# Side-chain changes in a nanobody directed at the RsbRD N-terminal domain

The target is the N-terminal domain of the bacterial RsbT co-antagonist protein RsbRD: MAAKKSASAAIPPKERERFEECVAGIRSFLELWTQFYWAFRHAFLGEPVTSQSEYQFLQMKSEVARRHQFLFEQLGDLYINGGLLTDLLRMIVNLEKVSKTQKDNYHKIEKFWHMVFLNLQDTLISIQFRLDQEDKQ

The binder is a nanobody (VHH) of 118 residues, with this starting sequence: QVQLVEYGGGSVQAGGYLRLSCVASGSSFSLLVLGWYRQAPGKERELVASISMSSKAFYADSVKGRFTISRDNAKNTVYLQMNSLKPEDTAVYYCAAWNPFGPGEKYWGQGTQVTVSS

The site is mainly helical, comprising target residues between Phe117 and Lys136, together with Arg27, Leu30 and the loop residue Ile80. The binder's CDR2 lies against target Asp122, Ile125 and Phe129, while its CDR3 reaches toward Arg27 and Leu30. Numbering is sequential along each chain rather than by an antibody scheme.

All structures and binding changes here come from computation, not laboratory measurement. Each variant is made from, and compared with, the parent sequence, meaning the best design up to that point.

(1) Modeling suggests that, upon S52N+S54Y, the binder loses much of its affinity. In the parent, both CDR2 serines hydrogen-bond to target Asp122, and Ser52 also rests against target Ile125. The variant has no reliable placement, so its contacts are unknown. Larger side chains may crowd the aspartate, although the two changes cannot be judged separately.

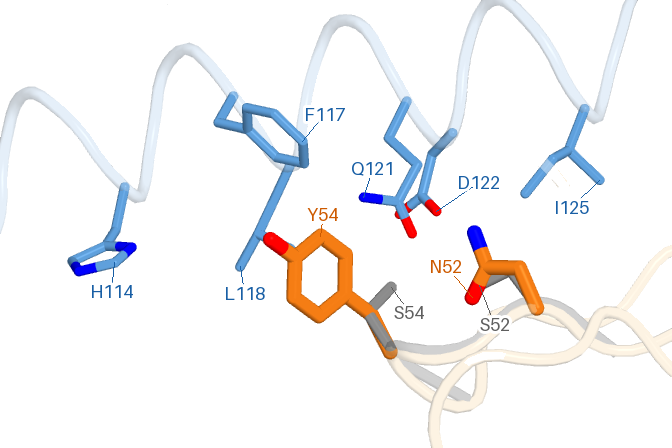
S52N+S54Y overlaid on the parent's pose near target Asp122 and Ile125, with old side chains gray, new ones orange and target residues blue. In every panel, a dashed line is a polar contact in that particular model; the text goes by what most predictions agree on, which may be fewer bonds.

(2) Variant Y59F+G102A is predicted to bind more strongly than the parent. Position 59 in CDR2 only grazes target Phe129, before and after, and position 102 in CDR3 gives up a marginal contact with target Arg27. Elsewhere, binder Leu47 gains a backbone hydrogen bond to target Gln133, and Phe101 and Pro103 settle against target Arg27 and Gln128, respectively. Binder Phe101 loses its packing on target Gln121, and binder Lys106 its salt bridge with target Asp132. The changed residues' own contacts do not explain the gain, though alanine may restrain the loop. Both changes are carried forward.

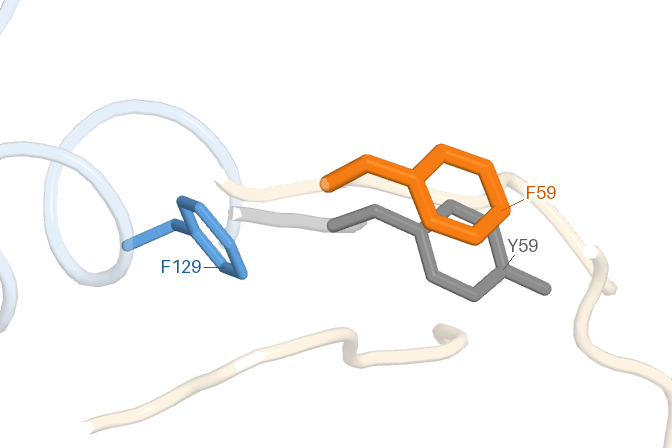
Y59F beside target Phe129.

(3) Variant S52T+F101Y behaves in the model as an improved binder. Thr52 keeps the hydrogen bond to target Asp122 and the contact with Ile125, and now packs against the aspartate too. In CDR3, Tyr101 still lies against target Leu30 and Leu124, exchanges packing on Arg27 for a backbone hydrogen bond, and both packs against and hydrogen-bonds to Gln121. Each change adds one small group, a methyl or a hydroxyl, and either could account for the gain. Both enter the parent sequence.

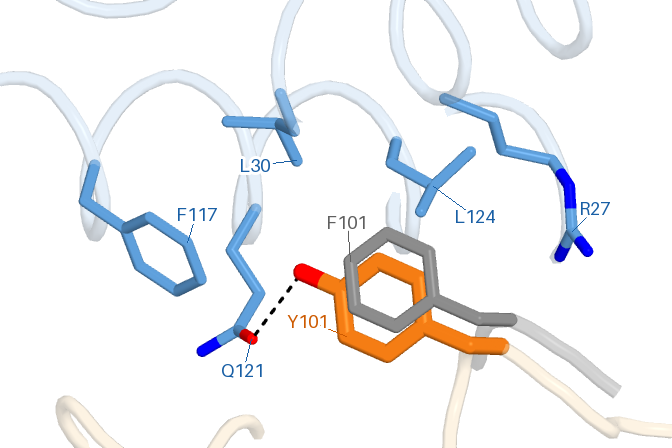
F101Y among target Arg27, Leu30, Gln121 and Leu124.

(4) With M53H+P103G, predicted affinity falls sharply. The parent's Met53, in CDR2, lies across target Gln121 and Ile125, whereas Pro103, in CDR3, only brushes target Gln128. No dependable complex emerges for the variant. Histidine may fit poorly against the helix, or glycine may loosen a loop that proline held in shape. The parent is retained.

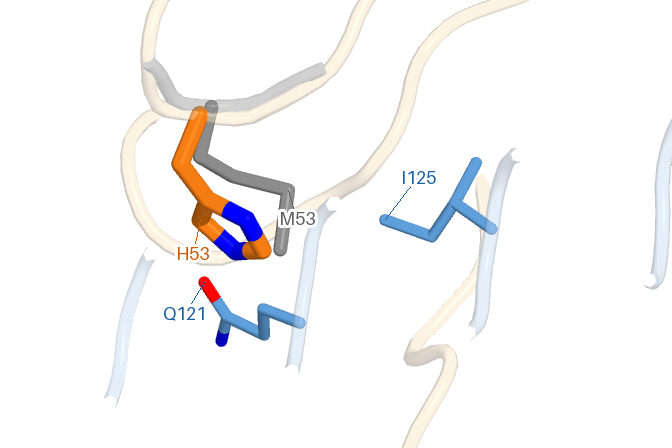
M53H near target Gln121 and Ile125.

(5) Variant V33Y+F59W is expected to bind far more weakly than the parent. Val33 in CDR1 packs against target Ile125; tyrosine keeps this contact, reaches Leu118 and Asp122, and hydrogen-bonds to the latter. Trp59 remains at the margin of target Phe129. However, the whole binder shifts, separating its Leu47 from target Asp132 and Gln133, and its Ser50 from target Phe129. The added bulk apparently wins new contacts at the expense of the original fit, and neither change is kept.

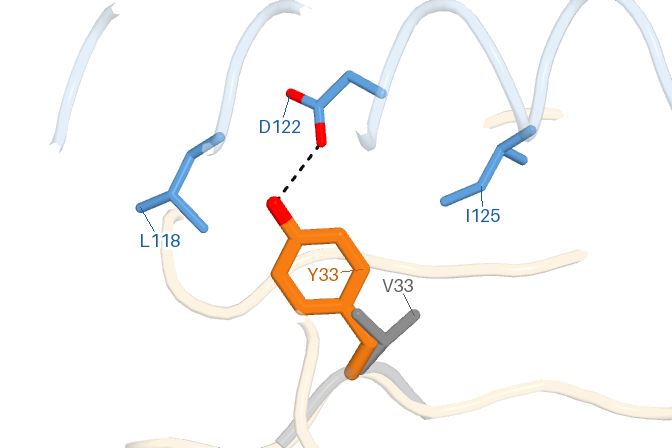
V33Y with target Leu118, Asp122 and Ile125, the parent overlaid on the new pose.

(6) Variant K56R+F58K is modeled as a severely compromised binder. In the parent's CDR2, Lys56 lightly touches target Ile80 and Asp122, while Phe58 covers target Ile125, Ser126 and Phe129. The variant cannot be placed with confidence. A charged lysine on this largely nonpolar patch is the likelier cause, though Arg56 may contribute. Both changes are discarded.

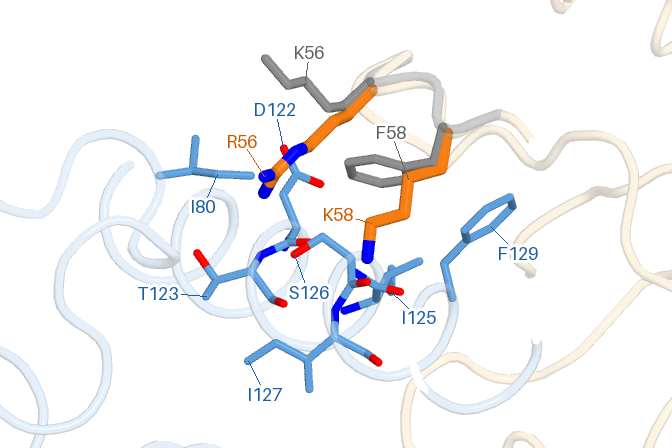
K56R+F58K overlaid on the parent's pose near target Ile80, Asp122, Ile125, Ser126 and Phe129.

(7) Modeling suggests that F58L+P103Y lowers affinity. Leu58 meets the same target residues as phenylalanine, though with a smaller, branched surface. Tyr103 packs against and hydrogen-bonds to target Arg27, whose backbone hydrogen-bond partner in the binder switches from Tyr101 to Pro100. Poorer packing at 58 or a rearranged CDR3 could outweigh the new contact. The parent stands.

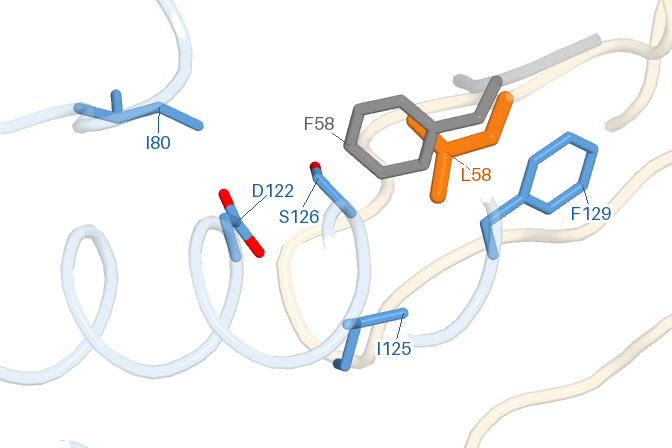
F58L facing target Ile125, Ser126 and Phe129.

(8) Variant S54H+F59Q is predicted to bind much more weakly than the parent. His54 preserves the hydrogen bond to target Asp122 and adds contact with Leu118, while Gln59 stays peripheral. Yet binder Thr52 stops packing against target Asp122, and binder Tyr101 loses its backbone bond to target Arg27 and its packing on Gln121. A ring at 54 may displace these residues, or glutamine may alter the support for CDR2. Neither is adopted.

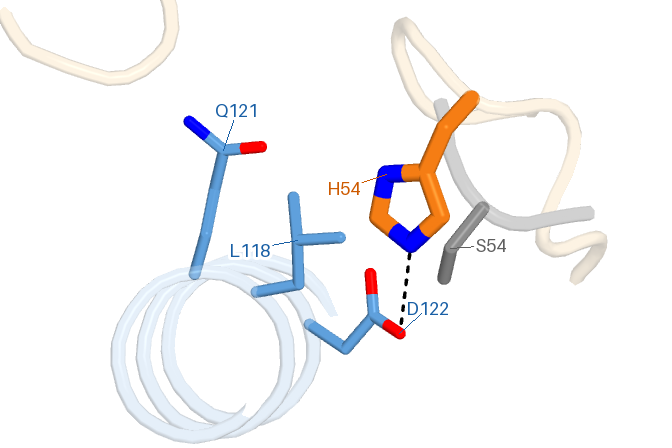
S54H beside target Leu118, Gln121 and Asp122.

(9) Variant P100V+Y101F behaves computationally as a greatly weakened binder. Val100 keeps proline's contact with target Ile125 and backbone hydrogen bond to Gln128, and adds packing on Leu124. Phe101 retains its contacts with target Arg27, Leu30 and Leu124 but loses both interactions with Gln121. The missing hydroxyl and the loss of proline's rigidity are both plausible causes. The parent is unchanged.

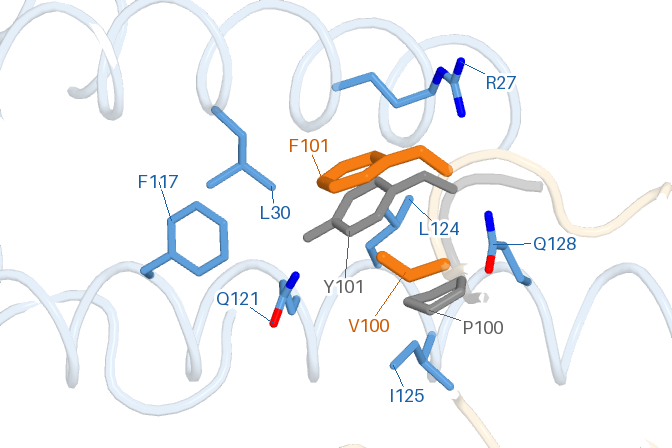
P100V+Y101F with target Arg27, Leu30, Gln121, Leu124, Ile125 and Gln128.

(10) Upon F58Y+Y101F, the binder suffers a large loss of predicted affinity. No credible pose is found. The changes remove the hydroxyl able to bond with target Gln121 and introduce one beside the Ile125 and Phe129 patch. Since earlier designs dock with Phe101, suspicion falls on Tyr58, whose hydroxyl may lack room or a partner, or on the combination. Both are set aside.

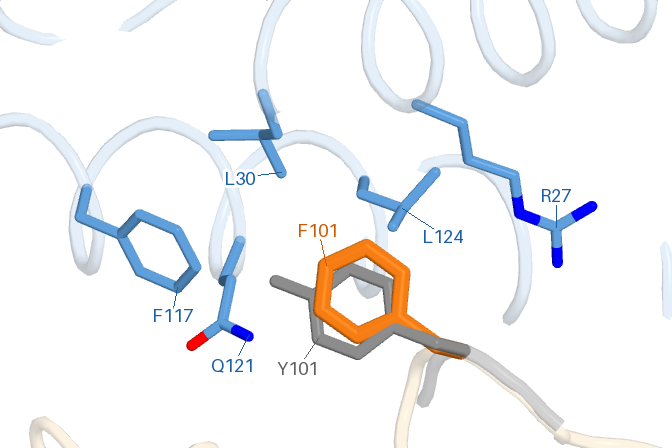
Y101F near target Leu30, Gln121 and Leu124.

(11) Variant S54T+F58M is predicted to bind about as strongly as the parent. Thr54 maintains the hydrogen bond to target Asp122 and packs against it and Leu118. Met58 covers target Ile125, Ser126 and Phe129 as the ring did, and binder Lys56 gains a hydrogen bond to target Ser126. Both changes appear to preserve the needed chemistry, a small hydroxyl residue and a sizable nonpolar one, although opposing effects could cancel. With no clear gain, the parent is kept.

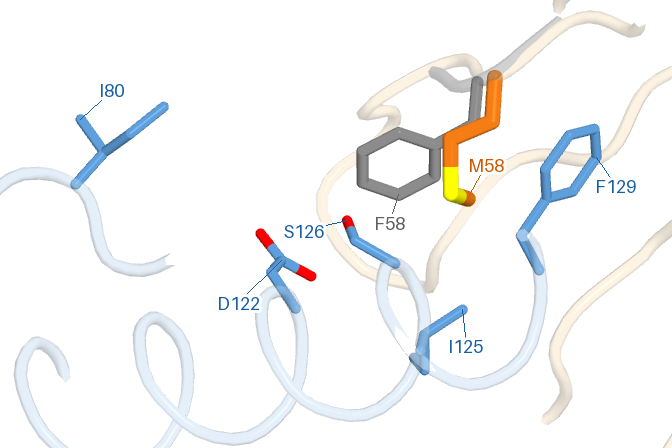
F58M against target Ile125, Ser126 and Phe129.

(12) Variant T52G+Y101L is modeled as a compromised binder. Gly52 has no side chain to bond with target Asp122 and scarcely reaches Ile125. Leu101 packs only against target Arg27, giving up Leu30, Gln121 and Leu124, and binder Pro100 loses contact with target Ile125. The decline probably reflects reduced contact in both loops, and the changes are dropped.

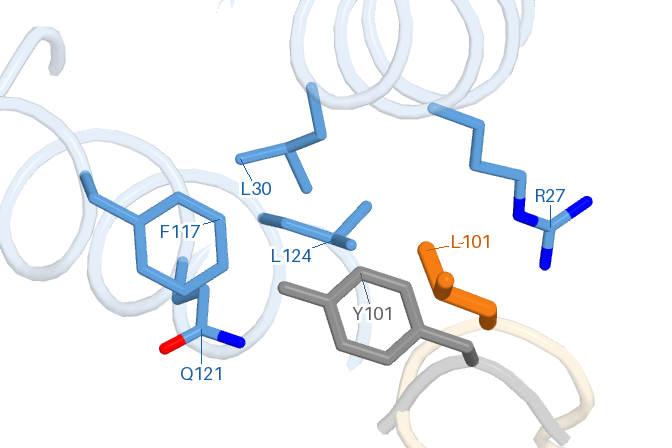
Y101L with target Arg27, Leu30, Gln121 and Leu124.

(13) Modeling suggests that, upon S50L+M53P, the binder gains affinity. In CDR2, Ser50 packs only against target Phe129, whereas Leu50 spans both Ile125 and Phe129, a nonpolar surface well suited to leucine. Pro53 makes only glancing contact with target Gln121 and Ile125, where methionine packed, but may stiffen the loop. Binder Pro100 now meets target Gln121, and binder Phe58 withdraws from target Ile125. The changes are not tested separately, and both join the parent sequence.

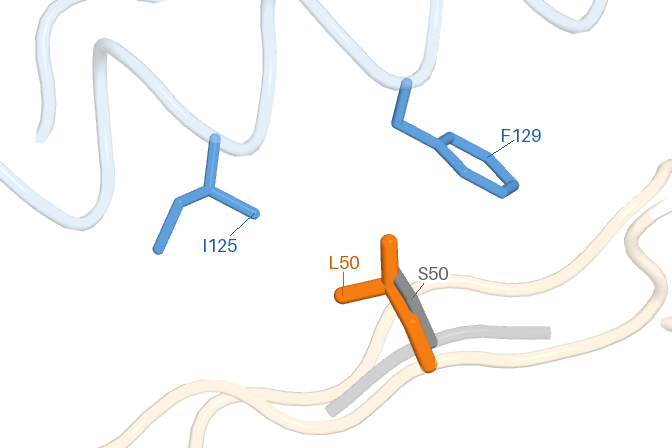
S50L beside target Ile125 and Phe129.

(14) Variant T52A+Y101I is expected to bind more weakly than the new parent. Ala52 cannot make threonine's hydrogen bond to target Asp122. Ile101 touches target Leu30 and Gln121 but loses Leu124 and the hydrogen bonds to Arg27 and Gln121. Binder Leu47 also loses its bond to target Gln133. As in variant 12, nonpolar replacements seem unable to stand in for this pair of hydroxyl-bearing residues, so the parent stays.

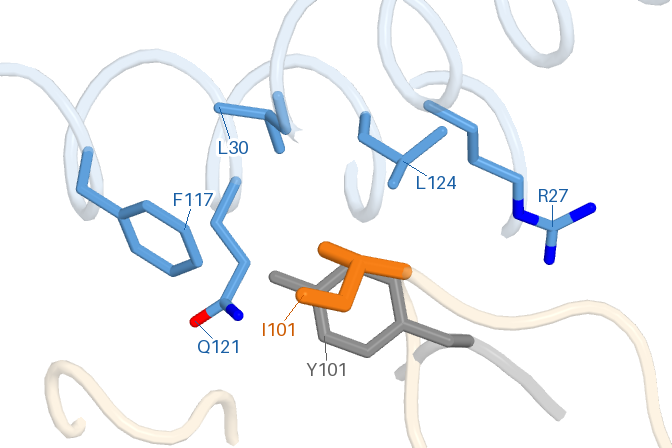
Y101I among target Arg27, Leu30, Gln121 and Leu124.

(15) Variant P53R+F58L behaves in the model as a severely impaired binder. Arg53 packs against target Leu118 and hydrogen-bonds to Gln121, engaging more than proline did, while Leu58 keeps contact with target Ser126 and Phe129. However, binder Leu47, Pro100 and Tyr101 lose their backbone hydrogen bonds to target Gln133, Gln128 and Arg27, respectively. The long arginine may disturb the binder's seating, although Leu58, also present in variant 7, may share responsibility. Neither change is retained.

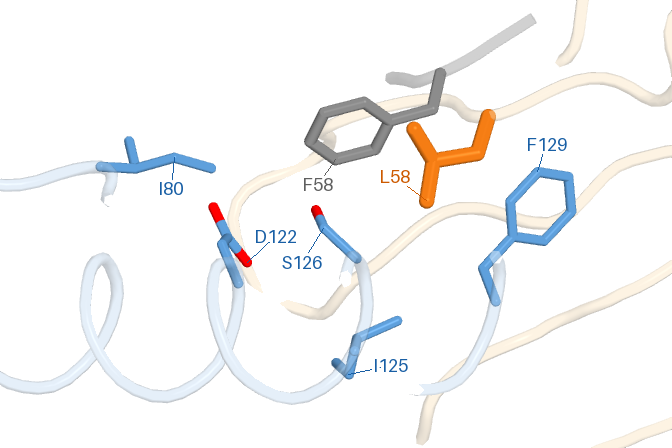
F58L near target Ser126 and Phe129.

(16) With T52K+S54M, predicted affinity drops steeply. The parent's Thr52 and Ser54 both hydrogen-bond to target Asp122, and the variant yields no trustworthy pose. Lysine could in principle pair with aspartate, but these long side chains probably cannot fit where two short ones sit close against the helix. The parent is retained.

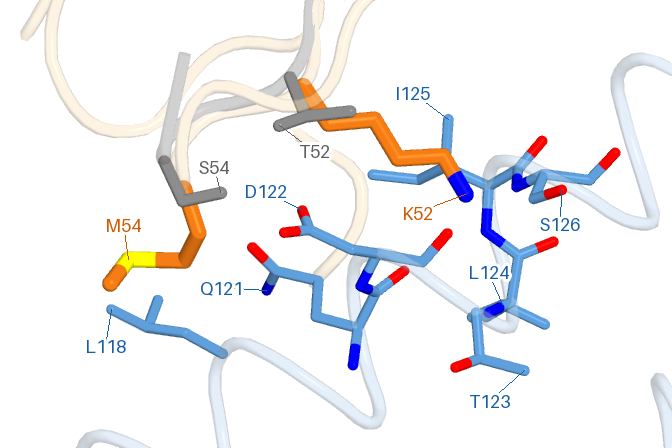
T52K+S54M overlaid on the parent's pose near target Leu118, Asp122 and Ile125.

(17) Variant S54K+Y101H is predicted to bind more weakly than the parent. Lys54 packs against target Leu118 and Asp122 but hydrogen-bonds to Asn119 instead of the aspartate. His101 keeps the hydrogen bonds to target Arg27 and Gln121 and the contact with Leu30, yet no longer packs against Gln121 or Leu124. Binder Pro100 loses its bond to target Gln128. The smaller ring may fill its site less well, or the redirected bond at 54 may be costly. Both changes are left out.

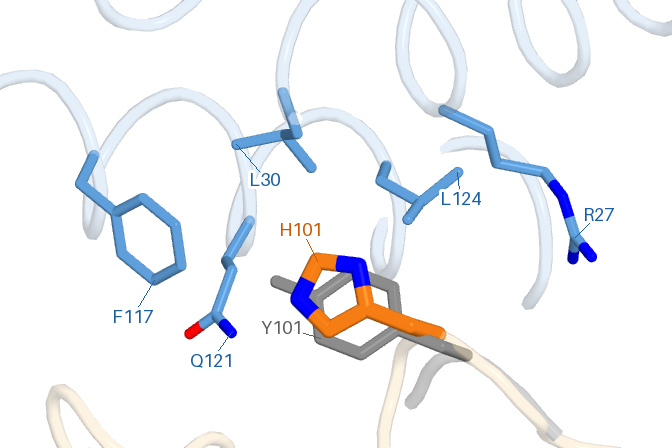
Y101H with target Arg27, Leu30, Gln121 and Leu124.

(18) Variant K56L+F58G is modeled as a heavily compromised binder. Leu56 still touches target Asp122 but loses Ile80, along with the positive charge near the aspartate. Gly58 leaves target Ser126 and hardly reaches Phe129. The backbone bonds from binder Leu47 and Pro100 to target Gln133 and Gln128 also disappear. Uncovering the patch beneath Phe58 probably contributes, and the parent is kept.

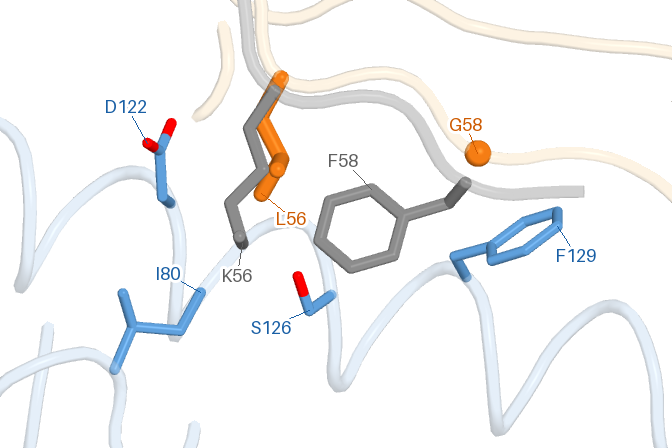
K56L+F58G near target Ile80, Asp122, Ser126 and Phe129.

The best design is variant 13, which carries S50L+S52T+M53P+Y59F+F101Y+G102A. It has a confidently modeled interface and is predicted to bind far better than the starting design.

Its sequence is: QVQLVEYGGGSVQAGGYLRLSCVASGSSFSLLVLGWYRQAPGKERELVALITPSSKAFFADSVKGRFTISRDNAKNTVYLQMNSLKPEDTAVYYCAAWNPYAPGEKYWGQGTQVTVSS

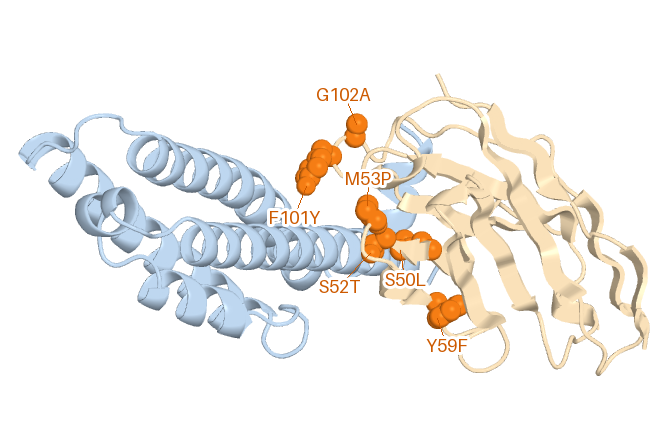
The final complex, with the target pale blue, the binder pale orange and side chains that differ from the start as orange spheres.

Because every variant pairs two changes, preferences at single positions remain inferences. The predictions favor nonpolar cover for target Ile125 and Phe129, supplied by binder Val33, Leu47, Leu50, Phe58 and Pro100. Methionine appears tolerable at 58. At target Asp122, they favor short hydrogen-bonding side chains: threonine at binder position 52 and serine or threonine at 54, with Lys56 alongside. At binder position 101 they favor tyrosine, which both packs against target Leu30 and Leu124 and hydrogen-bonds to Gln121. Pro53, Phe59, Ala102 and Pro103 make little direct contact and may instead support the binder's shape.

The predictions disfavor variants with bulky residues at binder positions 33, 52 or 54, histidine or arginine at 53, lysine, tyrosine, leucine or glycine at 58, or replacements for Pro100, Tyr101 or Pro103. Above all, they favor keeping the backbone hydrogen bonds to target Arg27, Gln128 and Gln133, since new local contacts that come at their expense repeatedly accompany weaker predicted binding.